Client: My target is an immunity protein 35 domain-containing protein from Chitinophaga: MVTYQEALGIIKKYLNIDQDASFFIMEDKTVEFEYGWVFFYQTTDYIEINGVKVGLGGNAPYIVDKRDGSVHVTGTAYPHQKYINDYIEKVKHLGE
The starting binder is a nanobody: QVQLVESGGGLVQAGDSLRLACAASGITDSIRIMGWFRQAPGKEREYIARIFVSVDGAYYADSVKGRYTISRDNAKNTAYLQMNSLKPEDTANYYCAARVPHRGLGDGDEYDYWGQGTQVTVSS

Co-folded model of the target and the binder:
């Protein structure tokens, strides 16, 4: 299986974080599930609204599959658990 | 179905460099991980390095870190292992391996396809 450190390195490279420090991985928010990890990311710069720092909205988190290191984008229309559940169903029914 | 063929092995002297190649053929679009392993006589097979196709991310075992570099040529479906500062203890049969997507968690094996190996012998 892919290790967490490998998965973290994969997503950092996918988002070009080492070359462009506009984003960072919110490691304390990472969700591990049966087939891998969901990585959340945010901009390093914040927008202030009424004295509150607000990050960029609409950041779809990414799944890294622990079986093969593949990267899969999720969405922002639903809670992350729905995207995890949808991914699990896709993996179980691969080949339909 | 994927076939892997290693090449580039040979006899070299300590301190020399050598570049191994692993050419993949067949359904190569399915490959997600390519790895290098080695096995010296009377020893268990040892993980050396692997590359993740999604981002060409390279990772190494501690025993070879800093001396070996894994890379990939997507156009040729070929992975390379550049071996520098070779030592007699690097003498082994070197194997290429590939991982493809699986339904569910898969089996206990981490790699689905293996090459036949290429011998590297490092003389003192």
């Amino acid at each position: 299986m892919v290790t967490y450190q490998e998965a973290l390195g994969i997503i950092k490279k996918y988002l070009n974080i080492d070359q462009d420090a506009s984003f960072f991985i919110m490691e304390d928010k990472t969700v591990e599930f049966e087939y891998g990890w969901v990585f959340f990311y945010q901009t390093t710069d914040y927008i202030e609204i009424n004295g509150v720092k607000v990050g960029l909205g609409g950041n779809a988190p990414y799944i890294v599959d622990k079986r093969d290191g593949s990267v899969h984008v999720t969405g922002t229309a639903y809670p992350h658990q729905k995207y995890i559940n949808d991914y699990i169903e896709k993996v179980k029914h691969l080949g339909e | 179905q994927v076939q892997l063929v290693e090449s580039g092995g040979g006899l070299v002297q300590a301190g020399d460099s050598l570049r191994l190649a692993c050419a993949a053929s067949g359904i190569t679009d399915s490959i997600r991980i390519m790895g290098w392993f080695r096995q010296a006589p009377g020893k268990e097979r040892e993980y050396i390095a692997r590359i993740f196709v999604s981002v060409d991310g390279a990772y190494y075992a501690d025993s070879v870190k800093g001396r070996y570099t894994i890379s990939r040529d997507n156009a040729k479906n070929t992975a390379y292992l550049q071996m520098n500062s070779l030592k007699p203890e690097d003498t082994a049969n070197y194997y290429c391996a590939a991982r493809v997507p699986h339904r569910g968690l898969g089996d206990g094996d981490e790699y689905d396809y293996w090459g036949q190996g290429t011998q590297v012998t490092v003389s003192s």
Where do they meet?

Consultant: The structures and outcomes here all come from computation, not measurement. Numbering is sequential along each chain, with no antibody scheme. The nanobody's CDR2 lies against a target helix carrying Glu6, Ile10, Lys13 and Tyr14. CDR1 touches the target's Asp68, while CDR3 reaches its Met1, Tyr35, Arg67, Lys92 and Leu94.

Client: Does changing the binder's leucine 105 to tryptophan give better affinity than the starting design has?

Consultant: No, predicted affinity is poorer. Leu105, in CDR3, rests against the target's Met1 and Tyr35. The mutant cannot be placed reliably, so there are no new contacts to explain the drop. The starting design remains the current lead.

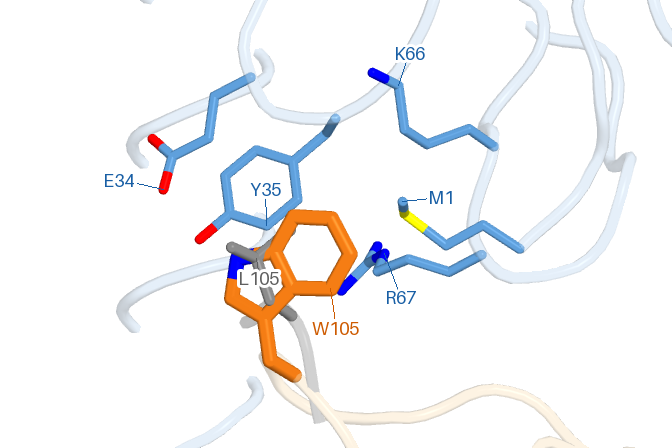
Leucine 105 to tryptophan near the target's Met1, Tyr35 and Arg67, with the old side chain gray, the new one orange and target residues blue. These views use one predicted model apiece and draw its polar contacts as dashes; a bond that most other predictions lack is treated as absent in the text.

Client: What is the expected outcome of glycine 57 to tyrosine?

Consultant: Predicted binding is much improved, and this becomes the current lead. Gly57, in CDR2, only grazes the target's Lys13, whereas tyrosine lies along the helix against Glu6, Gly9, Ile10 and Lys13. Gly9 has no side chain, which probably leaves room for a flat ring. That seems to outweigh lost contacts elsewhere, including hydrogen bonds from the binder's Tyr59 and Gly104.

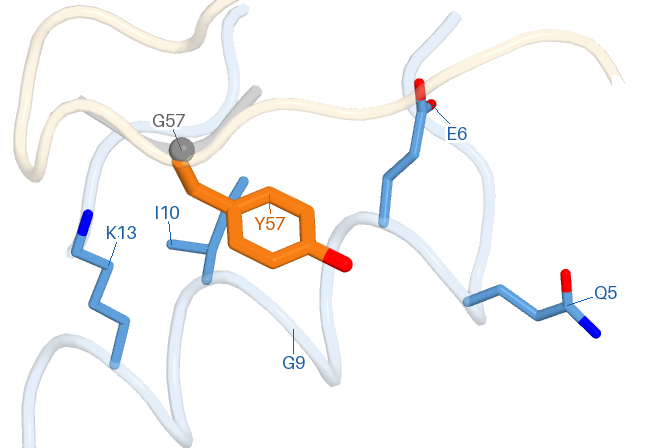
Glycine 57 to tyrosine beside the target's Glu6, Gly9, Ile10 and Lys13.

Client: Is the valine 55 to tyrosine mutant worth synthesizing for tighter binding?

Consultant: No, it is predicted to bind far worse. Val55, in CDR2, nestles against the target's Ile10, Lys13 and Tyr14, and its backbone hydrogen-bonds to Lys13. The mutant has no dependable modelled position. A ring may be too bulky for this spot.

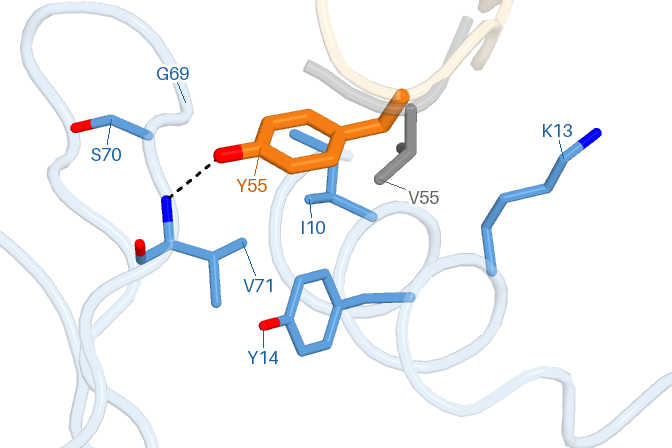
Valine 55 to tyrosine near the target's Ile10, Lys13 and Tyr14.

Client: With Tyr57 present, does leucine 105 to tryptophan give better affinity than the current lead has?

Consultant: Yes, predicted affinity is better, so it is carried forward. Leu105 now touches the target's Met1, Glu34, Tyr35 and Arg67, and the broader tryptophan adds Lys66. The binder's Gly104 regains its backbone hydrogen bond to Arg67, while its Arg99 and Arg103 gain contact with the target's Asp68 and Lys92. Perhaps Tyr57 settles the binder so that the ring fits. An edit's effect can depend on the rest of the design.

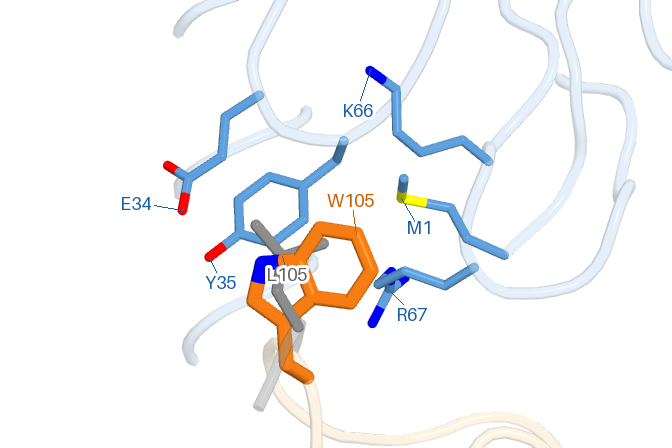
Leucine 105 to tryptophan among the target's Met1, Glu34, Tyr35, Lys66 and Arg67.

Client: What should I expect from aspartate 109 to glutamate?

Consultant: Binding is expected to be comparable, and the current lead stays. Neither side chain at this CDR3 position keeps steady contact with the target, so a longer acid presumably has little to alter.

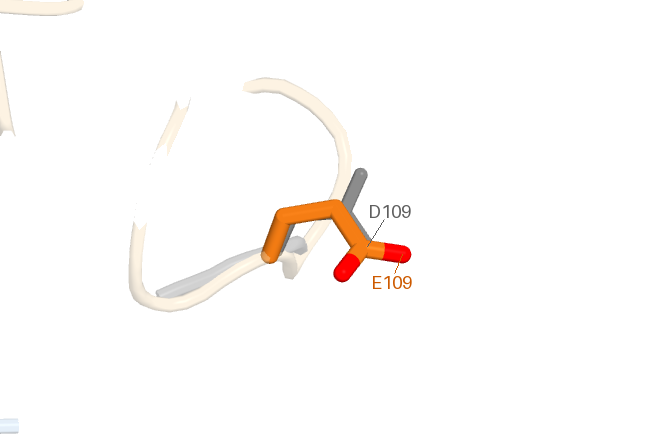
Aspartate 109 to glutamate, with no target residue close enough to be drawn.

Client: Is arginine 99 to asparagine worth making?

Consultant: No, expect far weaker binding. Arg99, in CDR3, hydrogen-bonds to the backbone of the target's Arg67 and leans on Asp68, whose negative charge should suit it. Asparagine, shorter and neutral, holds neither. The binder's Val55 also loses its hold on the target's Lys13, and His102 its hydrogen bond to Arg67, suggesting that Arg99 steadies the wider interface.

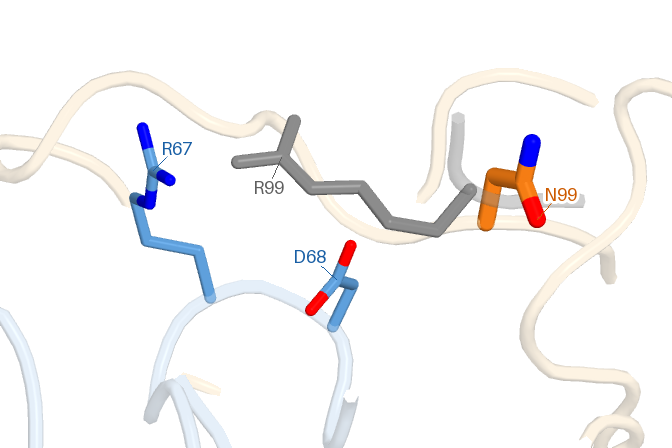
Arginine 99 to asparagine near the target's Arg67 and Asp68.

Client: Does arginine 99 to tryptophan improve affinity over the current lead?

Consultant: No, predicted affinity is far poorer, and no trustworthy arrangement of the complex emerges. I infer that a rigid, neutral ring cannot replace a flexible, charged chain beside the target's Arg67 and Asp68.

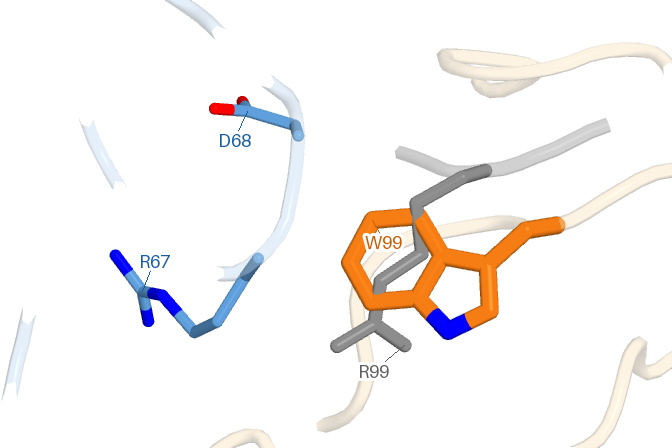
Arginine 99 to tryptophan near the target's Arg67 and Asp68.

Client: What is the forecast for arginine 103 to isoleucine?

Consultant: Modelled binding is severely impaired. Arg103, in CDR3, lies against the target's Lys92 and Leu94, while isoleucine touches Gly95 instead. The binder's neighbouring Gly104 loses its backbone hydrogen bonds to the target's Arg67 and Val91, and Arg99 loses contact with Asp68. A hydrophobic side chain that branches near the backbone may push the loop out of place.

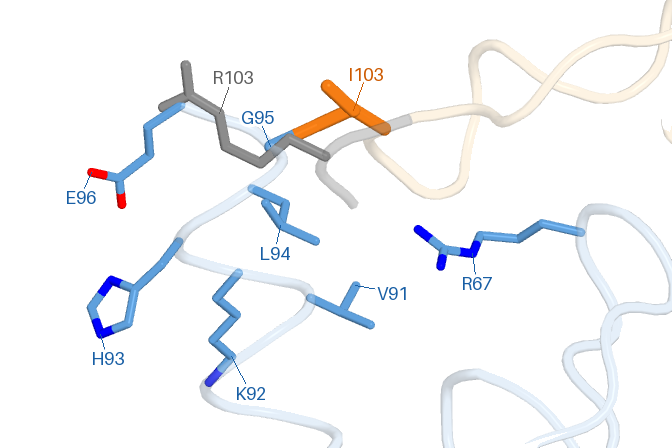
Arginine 103 to isoleucine near the target's Val91, Lys92, Leu94 and Gly95.

Client: Would phenylalanine 52 to glutamine be worth synthesizing?

Consultant: No, it is expected to bind far worse. Phe52, in CDR2, covers the target's Val2, Glu6 and Ile10. The mutant's placement is too uncertain to read contacts from, but a polar amide is plausibly a poor cover for that largely hydrophobic patch.

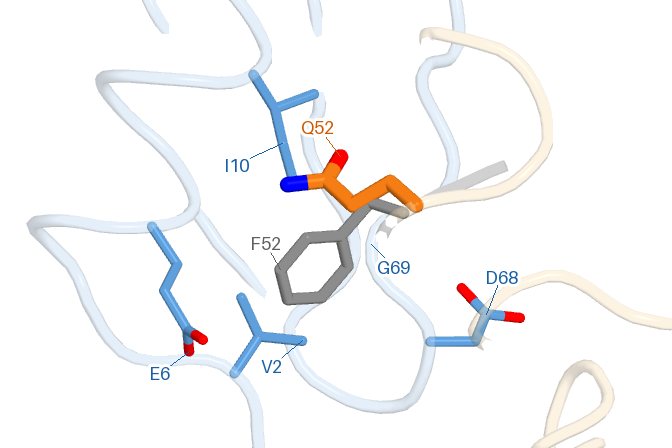
Phenylalanine 52 to glutamine, laid onto the earlier design's pose, near the target's Val2, Glu6 and Ile10.

Client: Does tyrosine 59 to serine give better affinity than the current lead has?

Consultant: Yes, predicted affinity is better, making this the current lead. Tyr59, in CDR2, now merely rests against the target's Glu6. Serine keeps that contact and adds a hydrogen bond, so a small hydroxyl side chain seems to suit the glutamate better. The binder's Phe52 also regains the target's Gly69, though Tyr57 lets go of Lys13.

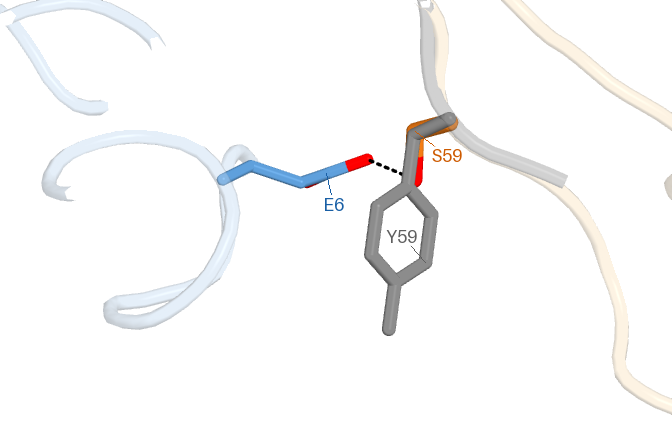
Tyrosine 59 to serine beside the target's Glu6.

Client: What is the expected outcome of tyrosine 57 to leucine?

Consultant: Binding is predicted to be impaired. Leucine touches the target's Glu6, Gly9 and Ile10, as tyrosine does, and even adds Lys13. However, the binder's Phe52 loses the target's Gly69, and Arg103 loses Lys92. The local contacts alone don't explain the drop; a flat ring may seat better on the helix.

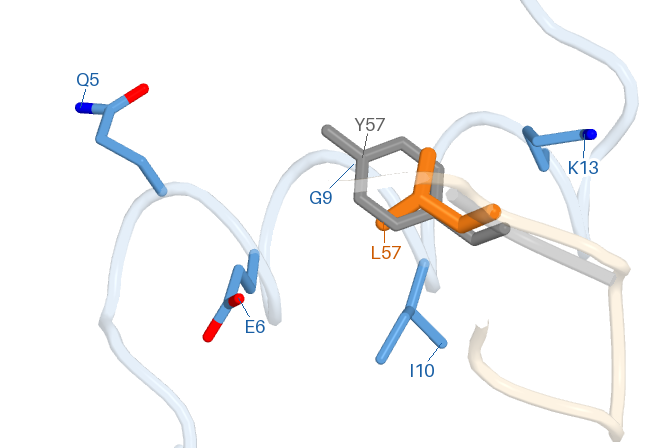
Tyrosine 57 to leucine beside the target's Glu6, Gly9, Ile10 and Lys13.

Client: If I want tighter binding, should I make arginine 103 to glutamine?

Consultant: Probably not; predicted binding is about the same, so Arg103 stays. Arginine here touches the target's Lys92. Glutamine keeps that contact, hydrogen-bonds to the Lys92 backbone and reaches Leu94, with no net benefit. Taken with isoleucine, this suggests the position needs a long, flexible, polar side chain, but no charge.

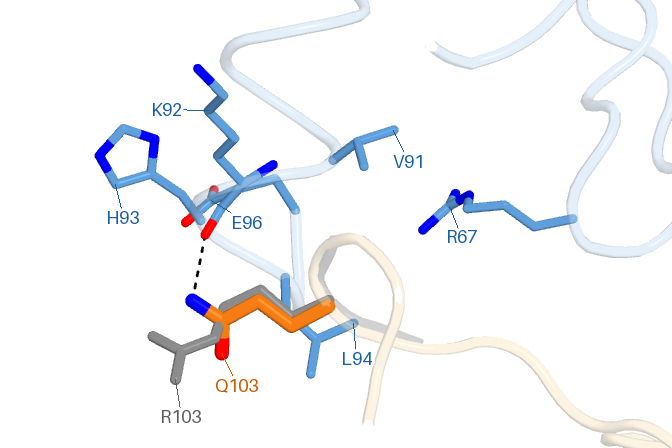
Arginine 103 to glutamine near the target's Lys92 and Leu94.

Client: Does proline 101 to tyrosine raise affinity above the current lead's?

Consultant: No, predicted affinity is poorer. Pro101, in CDR3, only brushes the target's Asp68, and tyrosine only brushes Leu94. Meanwhile the binder's Arg103 loses the target's Lys92, and Gly104 loses its backbone hydrogen bonds to Arg67 and Val91. Proline's rigidity may hold the loop in shape for its neighbours.

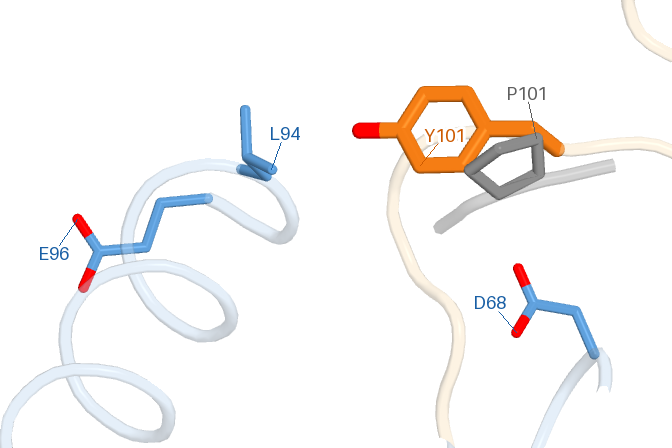
Proline 101 to tyrosine near the target's Asp68, Leu94 and Glu96.

Client: How is arginine 99 to histidine expected to fare?

Consultant: Computed binding is impaired. Histidine preserves both the hydrogen bond to the target's Arg67 backbone and the contact with Asp68, which may be why the penalty is milder than for asparagine or tryptophan. Still, the binder's His102 loses its bond to Arg67, and Phe52 and Arg103 slip from the target's Gly69 and Lys92. Arginine's reach and dependable charge probably both matter.

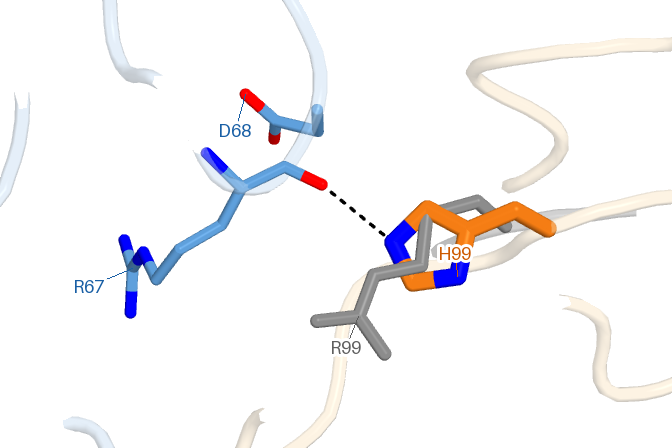
Arginine 99 to histidine near the target's Arg67 and Asp68.

Client: Is arginine 32 to lysine worth synthesizing?

Consultant: No, it is predicted to bind worse. Either side chain at this CDR1 position touches the target's Asp68. With lysine, though, the binder's His102 and Gly104 lose their backbone hydrogen bonds to the target's Arg67, and Arg103 loses Lys92. Charge alone seems insufficient; arginine's broad, flat tip may help support CDR3.

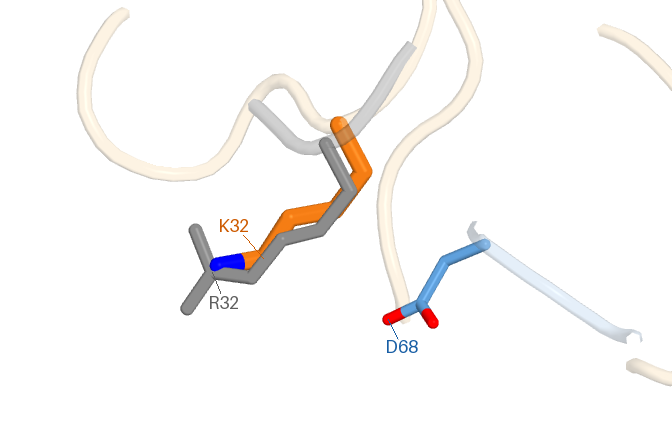
Arginine 32 to lysine beside the target's Asp68.

Client: Does tyrosine 57 to serine give better affinity than the current lead has?

Consultant: No, predicted affinity is far poorer. Serine touches only the target's Ile10, giving up Glu6 and Gly9. The binder's Phe52 also loses the target's Gly69, and Gly104 its backbone bond with Val91. Coverage of the helix appears to be what counts: glycine and serine offer little, leucine more, and tyrosine the best fit.

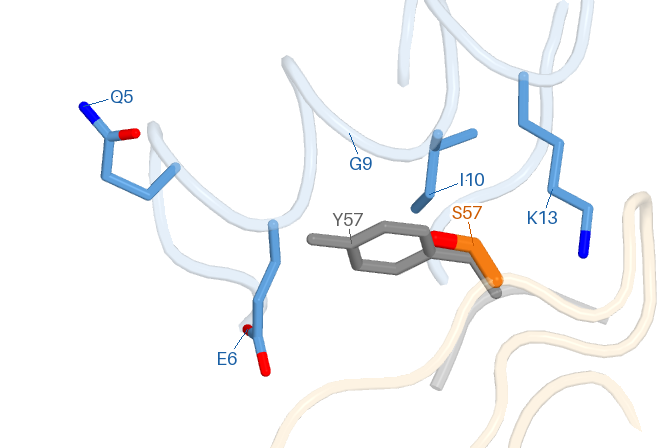
Tyrosine 57 to serine beside the target's Glu6, Gly9 and Ile10.

Client: What should I expect from tryptophan 105 to threonine?

Consultant: Binding is expected to be impaired. In the current lead, Trp105 lies against the target's Met1, Tyr35, Lys66 and Arg67 and hydrogen-bonds to Glu34. Threonine just skims Tyr35, and is presumably too small to span that surface.

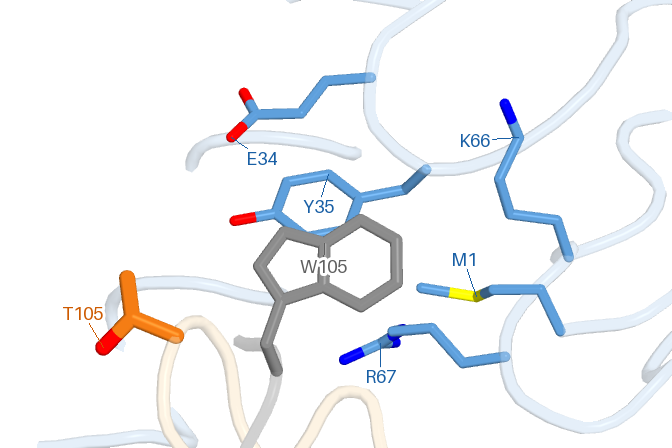
Tryptophan 105 to threonine among the target's Met1, Glu34, Tyr35, Lys66 and Arg67.

Client: Which design comes out best overall?

Consultant: The one combining glycine 57 to tyrosine, leucine 105 to tryptophan and tyrosine 59 to serine. It is predicted to bind far better than the starting design, with a confidently modelled interface.
Its sequence is: QVQLVESGGGLVQAGDSLRLACAASGITDSIRIMGWFRQAPGKEREYIARIFVSVDYASYADSVKGRYTISRDNAKNTAYLQMNSLKPEDTANYYCAARVPHRGWGDGDEYDYWGQGTQVTVSS

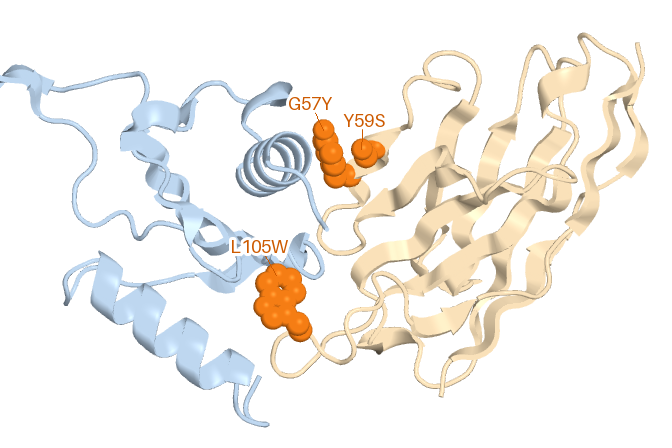
The whole final complex, with the target pale blue, the binder pale orange and side chains that differ from the start as orange spheres.

Client: What does this target want from a binder?

Consultant: Along the target's helix, the predictions favor a binder with an aromatic ring at 57 over Gly9, a hydrophobic ring at 52 against Val2 and Ile10, a compact valine at 55, and a small hydroxyl at 59 for Glu6. The binder's Arg50 also forms a salt bridge with Glu6, though no edit probes it.

Around the target's Arg67 and Asp68, they favor arginines at binder positions 32 and 99. In CDR3 they also favor proline at 101, arginine or glutamine at 103, and tryptophan at 105, the last only with Tyr57 in place.

They argue against shrinking 57 or 105, putting a bulky ring at 55 or a polar amide at 52, replacing Arg99, or using isoleucine at 103. Above all, avoid disturbing the backbone hydrogen bonds from the binder's His102 and Gly104 to the target's Arg67 and Val91, whose loss often accompanies weaker predicted binding.